# Reshaping a nanobody against a PRC-barrel protein

The target is a PRC-barrel domain-containing protein from *Nitrolancea hollandica* Lb, or possibly one domain of it. The site lies mostly on loops, with contributions from strands and helices, and mixes aromatic, aliphatic and polar side chains.

Target sequence: MTPPELLMMARIRAGMDVCDSEGVKIGTVEKIYTAADYGVPPPRFAPVVVEPYLRVDSDGKQLFIPFGAISDVTDDCVVLTVIRDRIGEQWWDQKPSFLKG

Starting nanobody sequence: EVQLVESGGGLVQAGDSLRLSCTASGRILRIYDMAWFRQAPGKEREFVSVIYLAVGVPDYADSVRGRFSISADSAKNTVYLQMNSLKPEDTAVYYCAVRALVLLYDTGGPRREVHWGQGTQVTVSS

Numbering is sequential along each chain and follows no antibody scheme. All structures and outcomes here are computed predictions, plausible but untested by experiment.

At the start, the binder's A35, F37, A97, R99, V114 and W116 gather around the target's W91. Its CDR2 loop lies against the target's V40, P96, S97 and F98, while its R112 reaches the target's E51. Each candidate carries one or more swaps in the binder and is compared with the template, the best design up to that point.

## V114→T

V114, in CDR3, rests against the target's Q90 and W91. With threonine here, the candidate ranks level with the template, and the swap is not kept. T114 hydrogen-bonds to Q90 but no longer packs against W91, and the binder's W116 gains a hydrogen bond to the backbone of the target's E89. The polar gains may simply offset the lost packing.

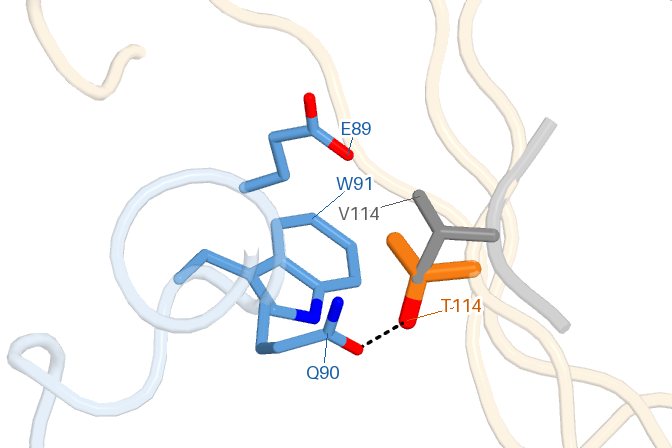
V114→T beside the target's E89, Q90 and W91, with the old side chain gray, the new one orange and target residues blue. Throughout, dashed lines are the polar contacts of just the one model drawn; the text counts only contacts that most of the models share.

## Y105→E

Y105 lies in CDR3 and has no lasting contact with the target. Replacing it with glutamate leaves the ranking essentially unchanged, so the template stays. The glutamate finds no partner either, which probably explains why so different a side chain matters so little.

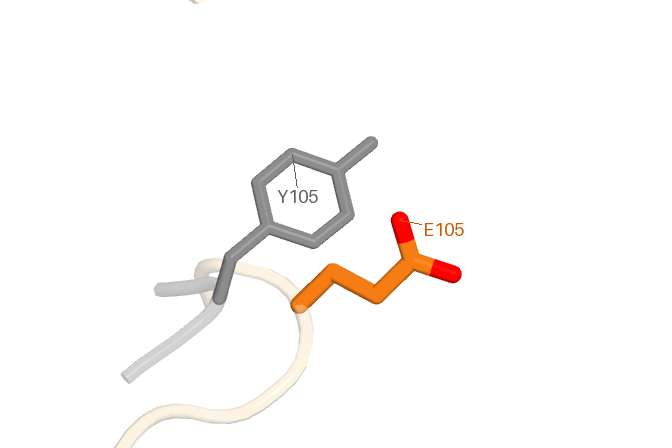
Y105→E, with no target residue near enough to draw.

## D33→F, A97→V and R112→H

D33 in CDR1 grazes the target's W91, and A97 in CDR3 packs against it. R112, also in CDR3, forms a salt bridge with the target's E51 and lies against P66 and G68. The candidate ranks far lower, with no reliable placement on the target. Two larger side chains may crowd W91, and histidine is a short, mostly neutral substitute for arginine, but these effects cannot be separated.

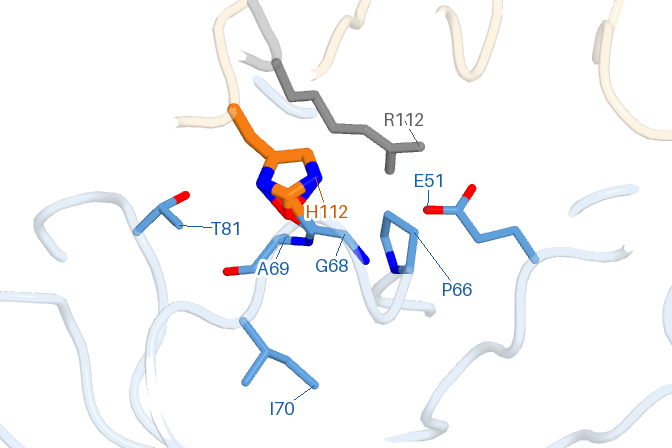
R112→H with the target's E51, P66, G68, A69, I70 and T81.

## V55→I, P58→K and R99→F

In CDR2, V55 contacts the target's F98 and P58 brushes S97. R99, in CDR3, lies against the target's W91 and hydrogen-bonds to the backbone of Q90. Together the swaps rank far lower, and the model cannot settle on a complex. Phenylalanine cannot supply arginine's hydrogen bond, although either CDR2 swap could also contribute.

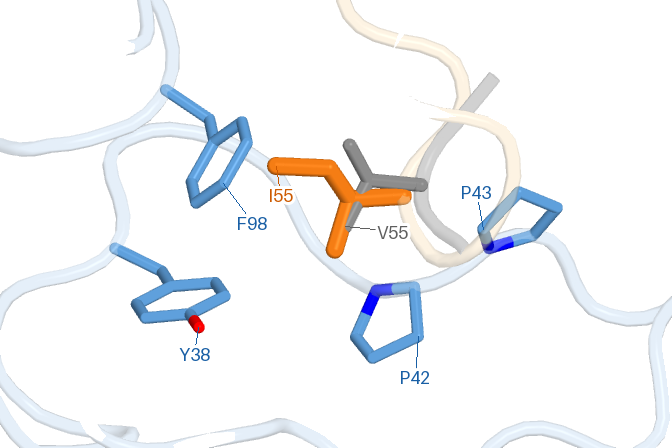
V55→I, overlaid on the template's pose, with the target's Y38, P42, P43 and F98.

## R112→T

This swap alone replaces the arginine that pairs with the target's E51 and touches P66 and G68. The result ranks far lower and has no dependable binding geometry. Threonine is short and uncharged, so the starting template appears to rely on the arginine's reach, its charge or both.

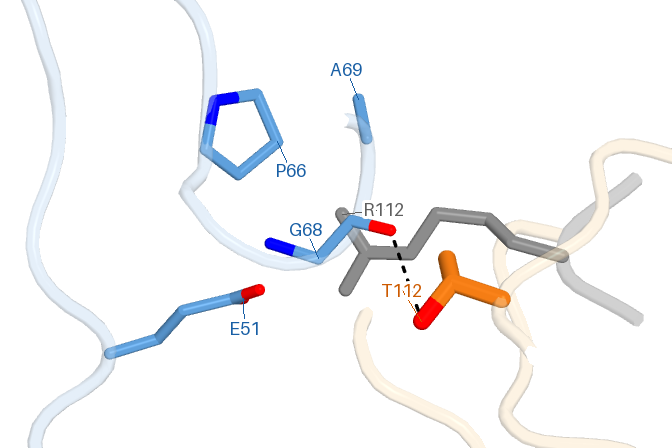
R112→T with the target's E51, P66, G68 and A69.

## A97→T, V98→G and R112→F

All three positions are in CDR3: A97 packs against the target's W91, V98 only skims it, and R112 holds the salt bridge to E51. This candidate ranks far lower, its position on the target uncertain. Losing the salt bridge could be enough, but threonine also adds bulk beside W91, and glycine may loosen the base of the loop.

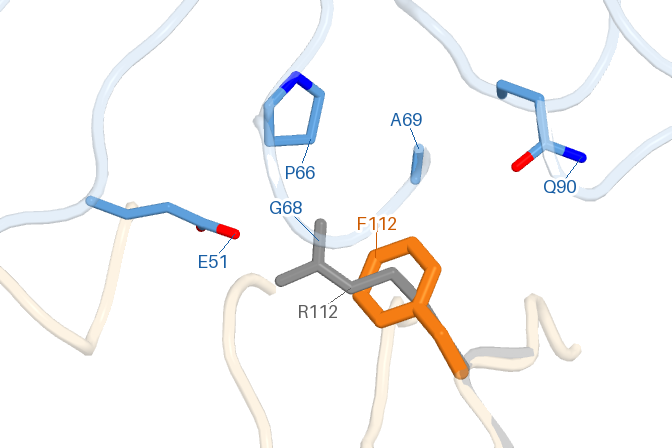
R112→F, overlaid on the template's pose, with the target's E51, P66, G68, A69 and Q90.

## R99→L

Leucine replaces the arginine that lies against the target's W91 and donates a hydrogen bond to the Q90 backbone. The ranking falls far lower, and no credible complex emerges. Leucine offers a nonpolar surface but no side-chain donor, which suggests that hydrophobic contact alone is insufficient here.

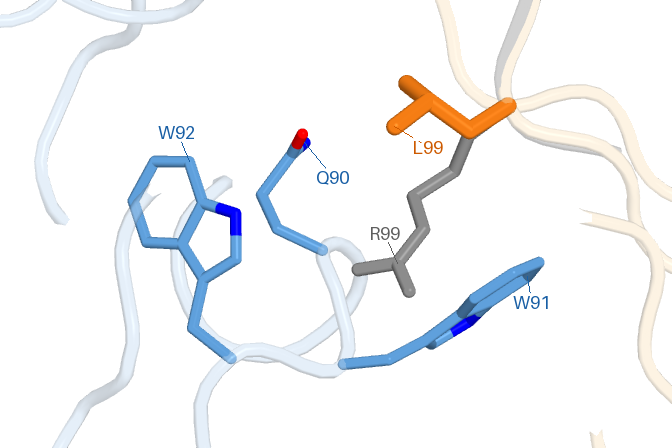
R99→L, overlaid on the template's pose, with the target's Q90, W91 and W92.

## V98→I

V98 makes only glancing contact with the target's W91. The isoleucine candidate ranks about the same as the template and is not adopted. Its contact is equally marginal, and both residues are nonpolar and β-branched, so the extra carbon probably changes little.

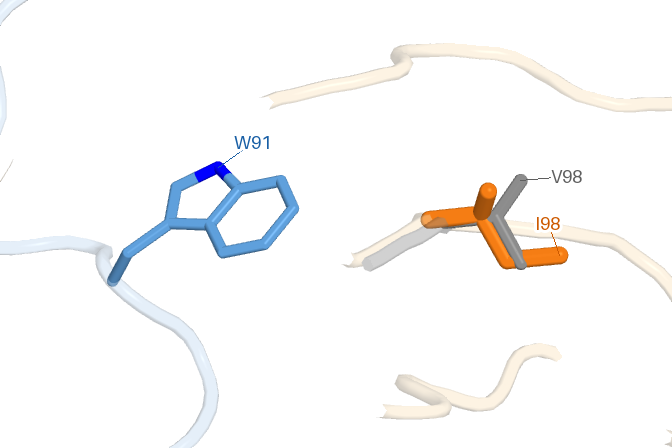
V98→I beside the target's W91.

## Y105→E, R112→T and V114→T

Three CDR3 swaps already tried singly now come together. In the template, Y105 has no stable partner, R112 contacts the target's E51, P66 and G68, and V114 touches Q90 and W91. The combination ranks far higher and becomes the template, with all three swaps carried forward.

The nanobody shifts on the target. T114 hydrogen-bonds to Q90 while packing against W91, T112 just brushes G68, and E105 remains free. The binder's R99 loses its bond to the Q90 backbone. In CDR2, V57 now meets the target's F98, and D59 hydrogen-bonds to both the backbone and the side chain of S97.

Alone, two of these swaps are neutral and R112→T is very damaging, so none can claim the gain. Together they seem to permit a different seating, in which better CDR2 contacts help make R112 dispensable.

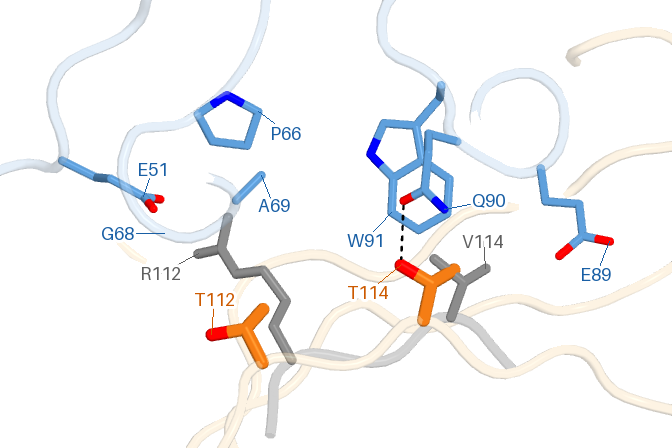
V114→T and R112→T with the target's E51, P66, G68, A69, E89, Q90 and W91.

## P110→V

P110 is a CDR3 residue without a persistent target contact. Valine ranks neither appreciably higher nor lower, and proline is retained. The new side chain also stays clear of the target, and the loop apparently does not need proline's rigidity here.

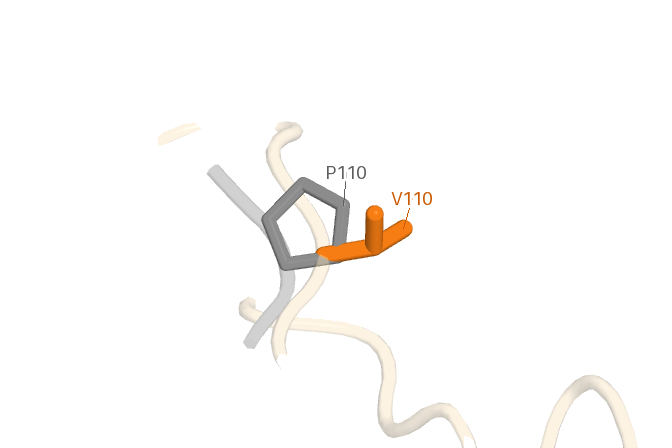
P110→V, with no target residue within drawing range.

## A54→S, V98→R and T114→A

A54 in CDR2 lightly touches the target's P43 and A46. In CDR3, V98 skims W91, while T114 packs against it and hydrogen-bonds to Q90. The three swaps rank far lower, leaving the complex poorly defined. Alanine removes the hydroxyl that bonds to Q90, and arginine puts a long, charged chain at the base of CDR3. Either could be responsible, and the serine cannot be excluded.

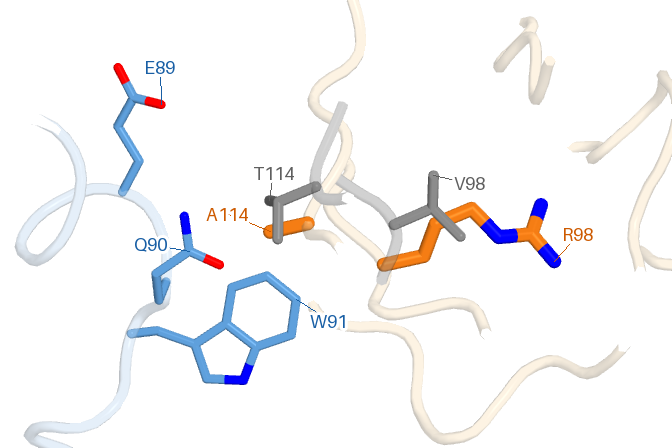
T114→A and V98→R with the target's E89, Q90 and W91.

## D33→N

In the current template, D33 of CDR1 both packs against the target's W91 and hydrogen-bonds to it. Asparagine ranks far lower, with no trustworthy placement. Since the two residues are almost the same size, the likely cause is chemical: an amide lacks the negative charge and is a weaker acceptor for the indole NH.

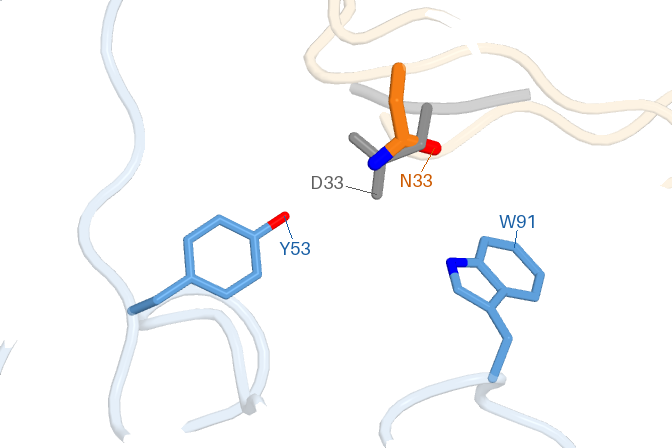
D33→N with the target's Y53 and W91.

## P58→A

P58, in CDR2, brushes the target's S97. With alanine the candidate ranks higher and takes over as the template. A58 touches S97 just as lightly, so the contacts do not explain the gain. Removing the proline ring may let the backbone relax between the binder's V57 and D59, both of which engage the target.

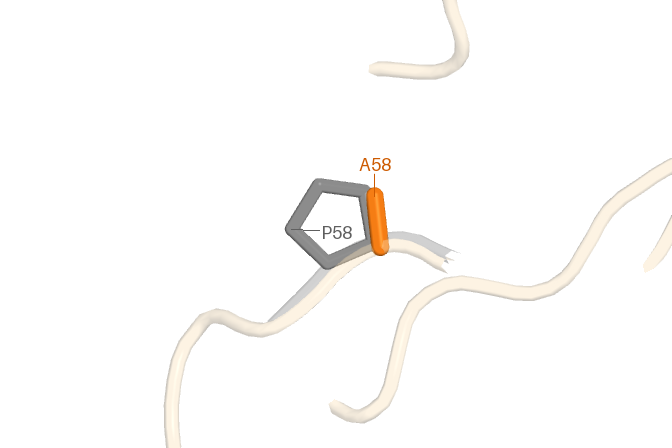
P58→A, with no target residue close enough to show.

## V57→Y

V57 in CDR2 sits against the target's F98. Tyrosine here ranks far lower, and the model finds no convincing arrangement of the two chains. Although aromatic rings often pack well together, this space probably suits a compact side chain and cannot accommodate a phenol ring.

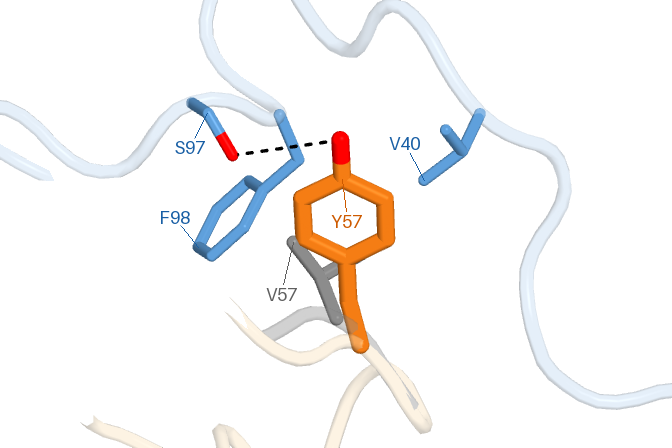
V57→Y with the target's V40, S97 and F98.

## A58→I

A58 has only its slight contact with the target's S97. The isoleucine candidate ranks lower, so alanine stays. I58 makes no lasting contact, and the binder's V55 loses its packing against the target's V50, although the binder's R45 gains a hydrogen bond to the backbone of the target's G88. A bulky, branched residue may displace CDR2 a little.

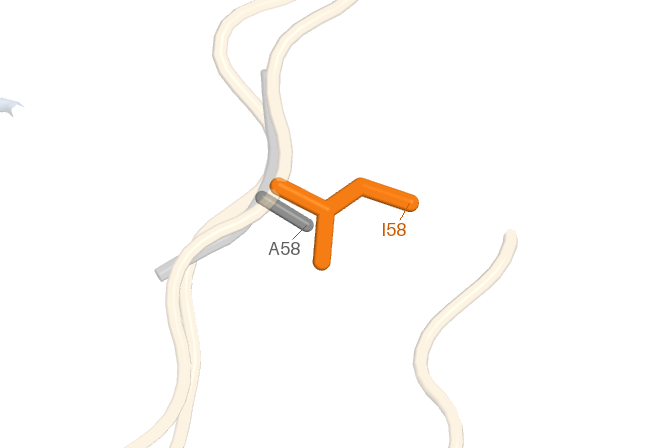
A58→I, with no target residue near enough to appear.

## D33→W

D33 packs against the target's W91 in this template, though without the earlier hydrogen bond. Swapping in tryptophan ranks far lower and yields no well-defined complex. The large ring may crowd W91, but the asparagine result suggests that losing the carboxylate could be sufficient.

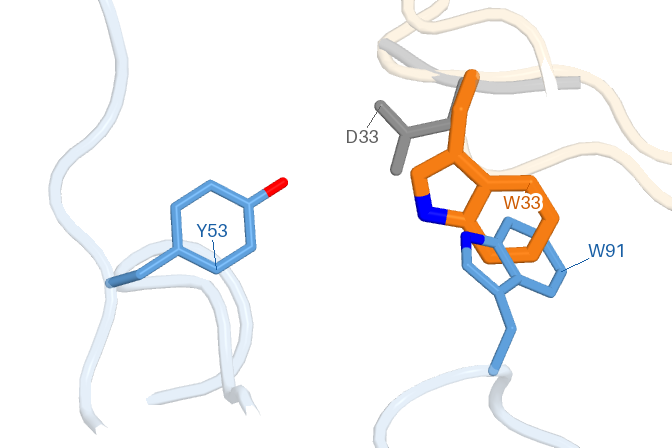
D33→W, overlaid on the template's pose, with the target's Y53 and W91.

## T114→W

T114 hydrogen-bonds to the target's Q90 and packs against both Q90 and W91. The tryptophan candidate ranks far lower, and its placement is unreliable. Valine and threonine both fit here, so excess bulk is a plausible cause, compounded by loss of the hydroxyl.

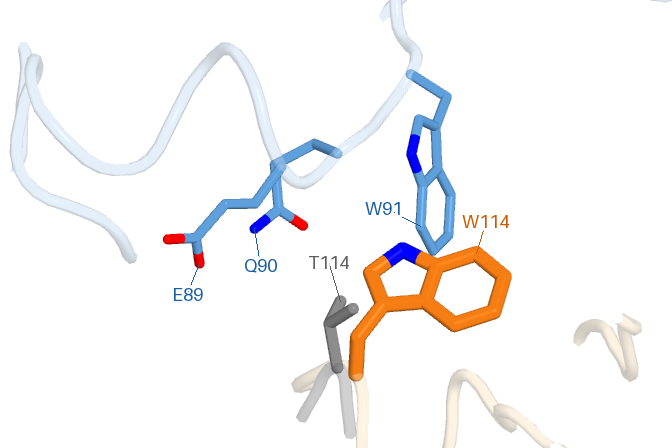
T114→W with the target's E89, Q90 and W91.

## R99→L on the current template

R99 now has different partners. It still lies against the target's W91, but also touches P66 and forms a salt bridge with E51, contacts that originally belonged to the binder's R112. Leucine again ranks far lower, with no secure position on the target. In both settings, it appears unable to replace a side chain that combines packing with a polar bond.

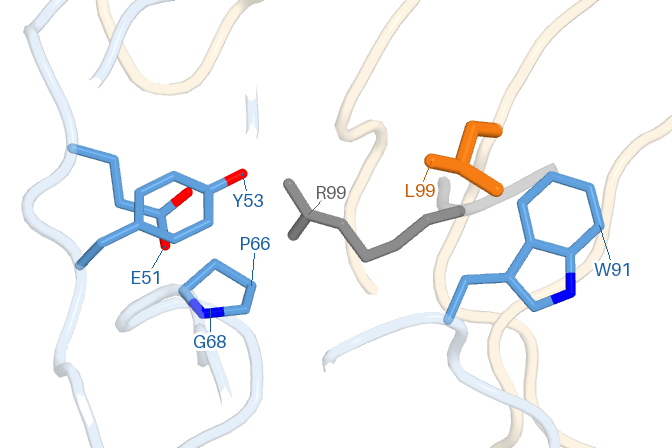
R99→L with the target's E51, Y53, P66, G68 and W91.

## A58→N

Asparagine replaces the CDR2 alanine that grazes the target's S97. The candidate ranks far lower and cannot be placed with confidence. So slight a contact does not account for this. Asparagine's backbone preferences may disturb CDR2, consistent with a position that acts through local shape.

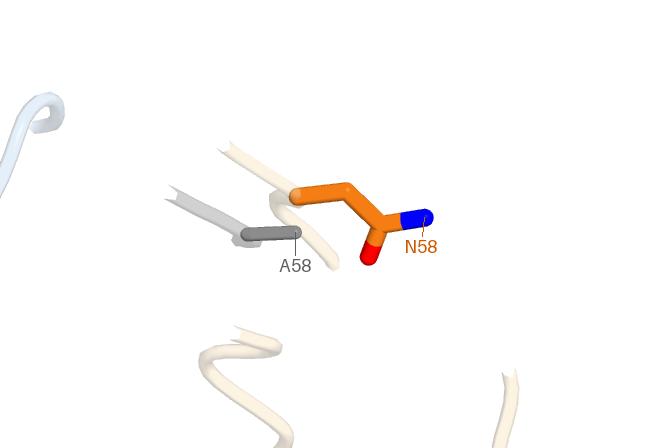
A58→N, with no target residue in drawing range.

## The resulting design

The best design carries P58→A, Y105→E, R112→T and V114→T. It ranks far higher than the starting nanobody, although its predicted interface is only moderately confident.

Final sequence: EVQLVESGGGLVQAGDSLRLSCTASGRILRIYDMAWFRQAPGKEREFVSVIYLAVGVADYADSVRGRFSISADSAKNTVYLQMNSLKPEDTAVYYCAVRALVLLEDTGGPRTETHWGQGTQVTVSS

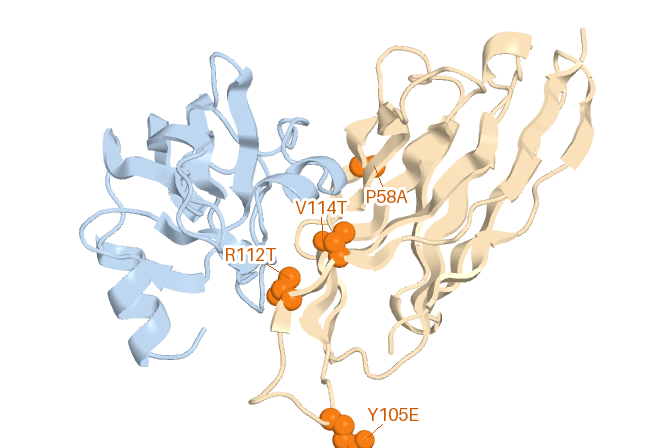
The final complex, with the target pale blue, the binder pale orange and side chains that differ from the start as orange spheres.

## What this target wants from a binder

The predictions favor an interface centered on the target's W91, enclosed by the binder's D33, A35, F37, V50, A97, R99 and T114. Aspartate is preferred at 33, where even asparagine ranks far lower. Position 99 favors arginine, which packs against W91 while pairing with the target's E51. Position 114 suits a compact side chain, with threonine able to bond to the target's Q90. Nearby, the binder's W116 bonds to the E89 backbone and its F47 rests on Q94.

CDR2 supplies a second patch, where Y52, V55 and V57 cover the target's F98 and D59 hydrogen-bonds to S97. The predictions favor keeping 57 small and nonpolar, and alanine at 58 over proline, isoleucine or asparagine.

They disfavor large aromatic residues at binder positions 33, 57 and 114, and leucine at 99. The swaps tried singly at 98, 105 and 110 make little difference. Replacing R112 is favored only as threonine in company with E105 and T114, so a swap that ranks far lower alone can still belong in the best combination.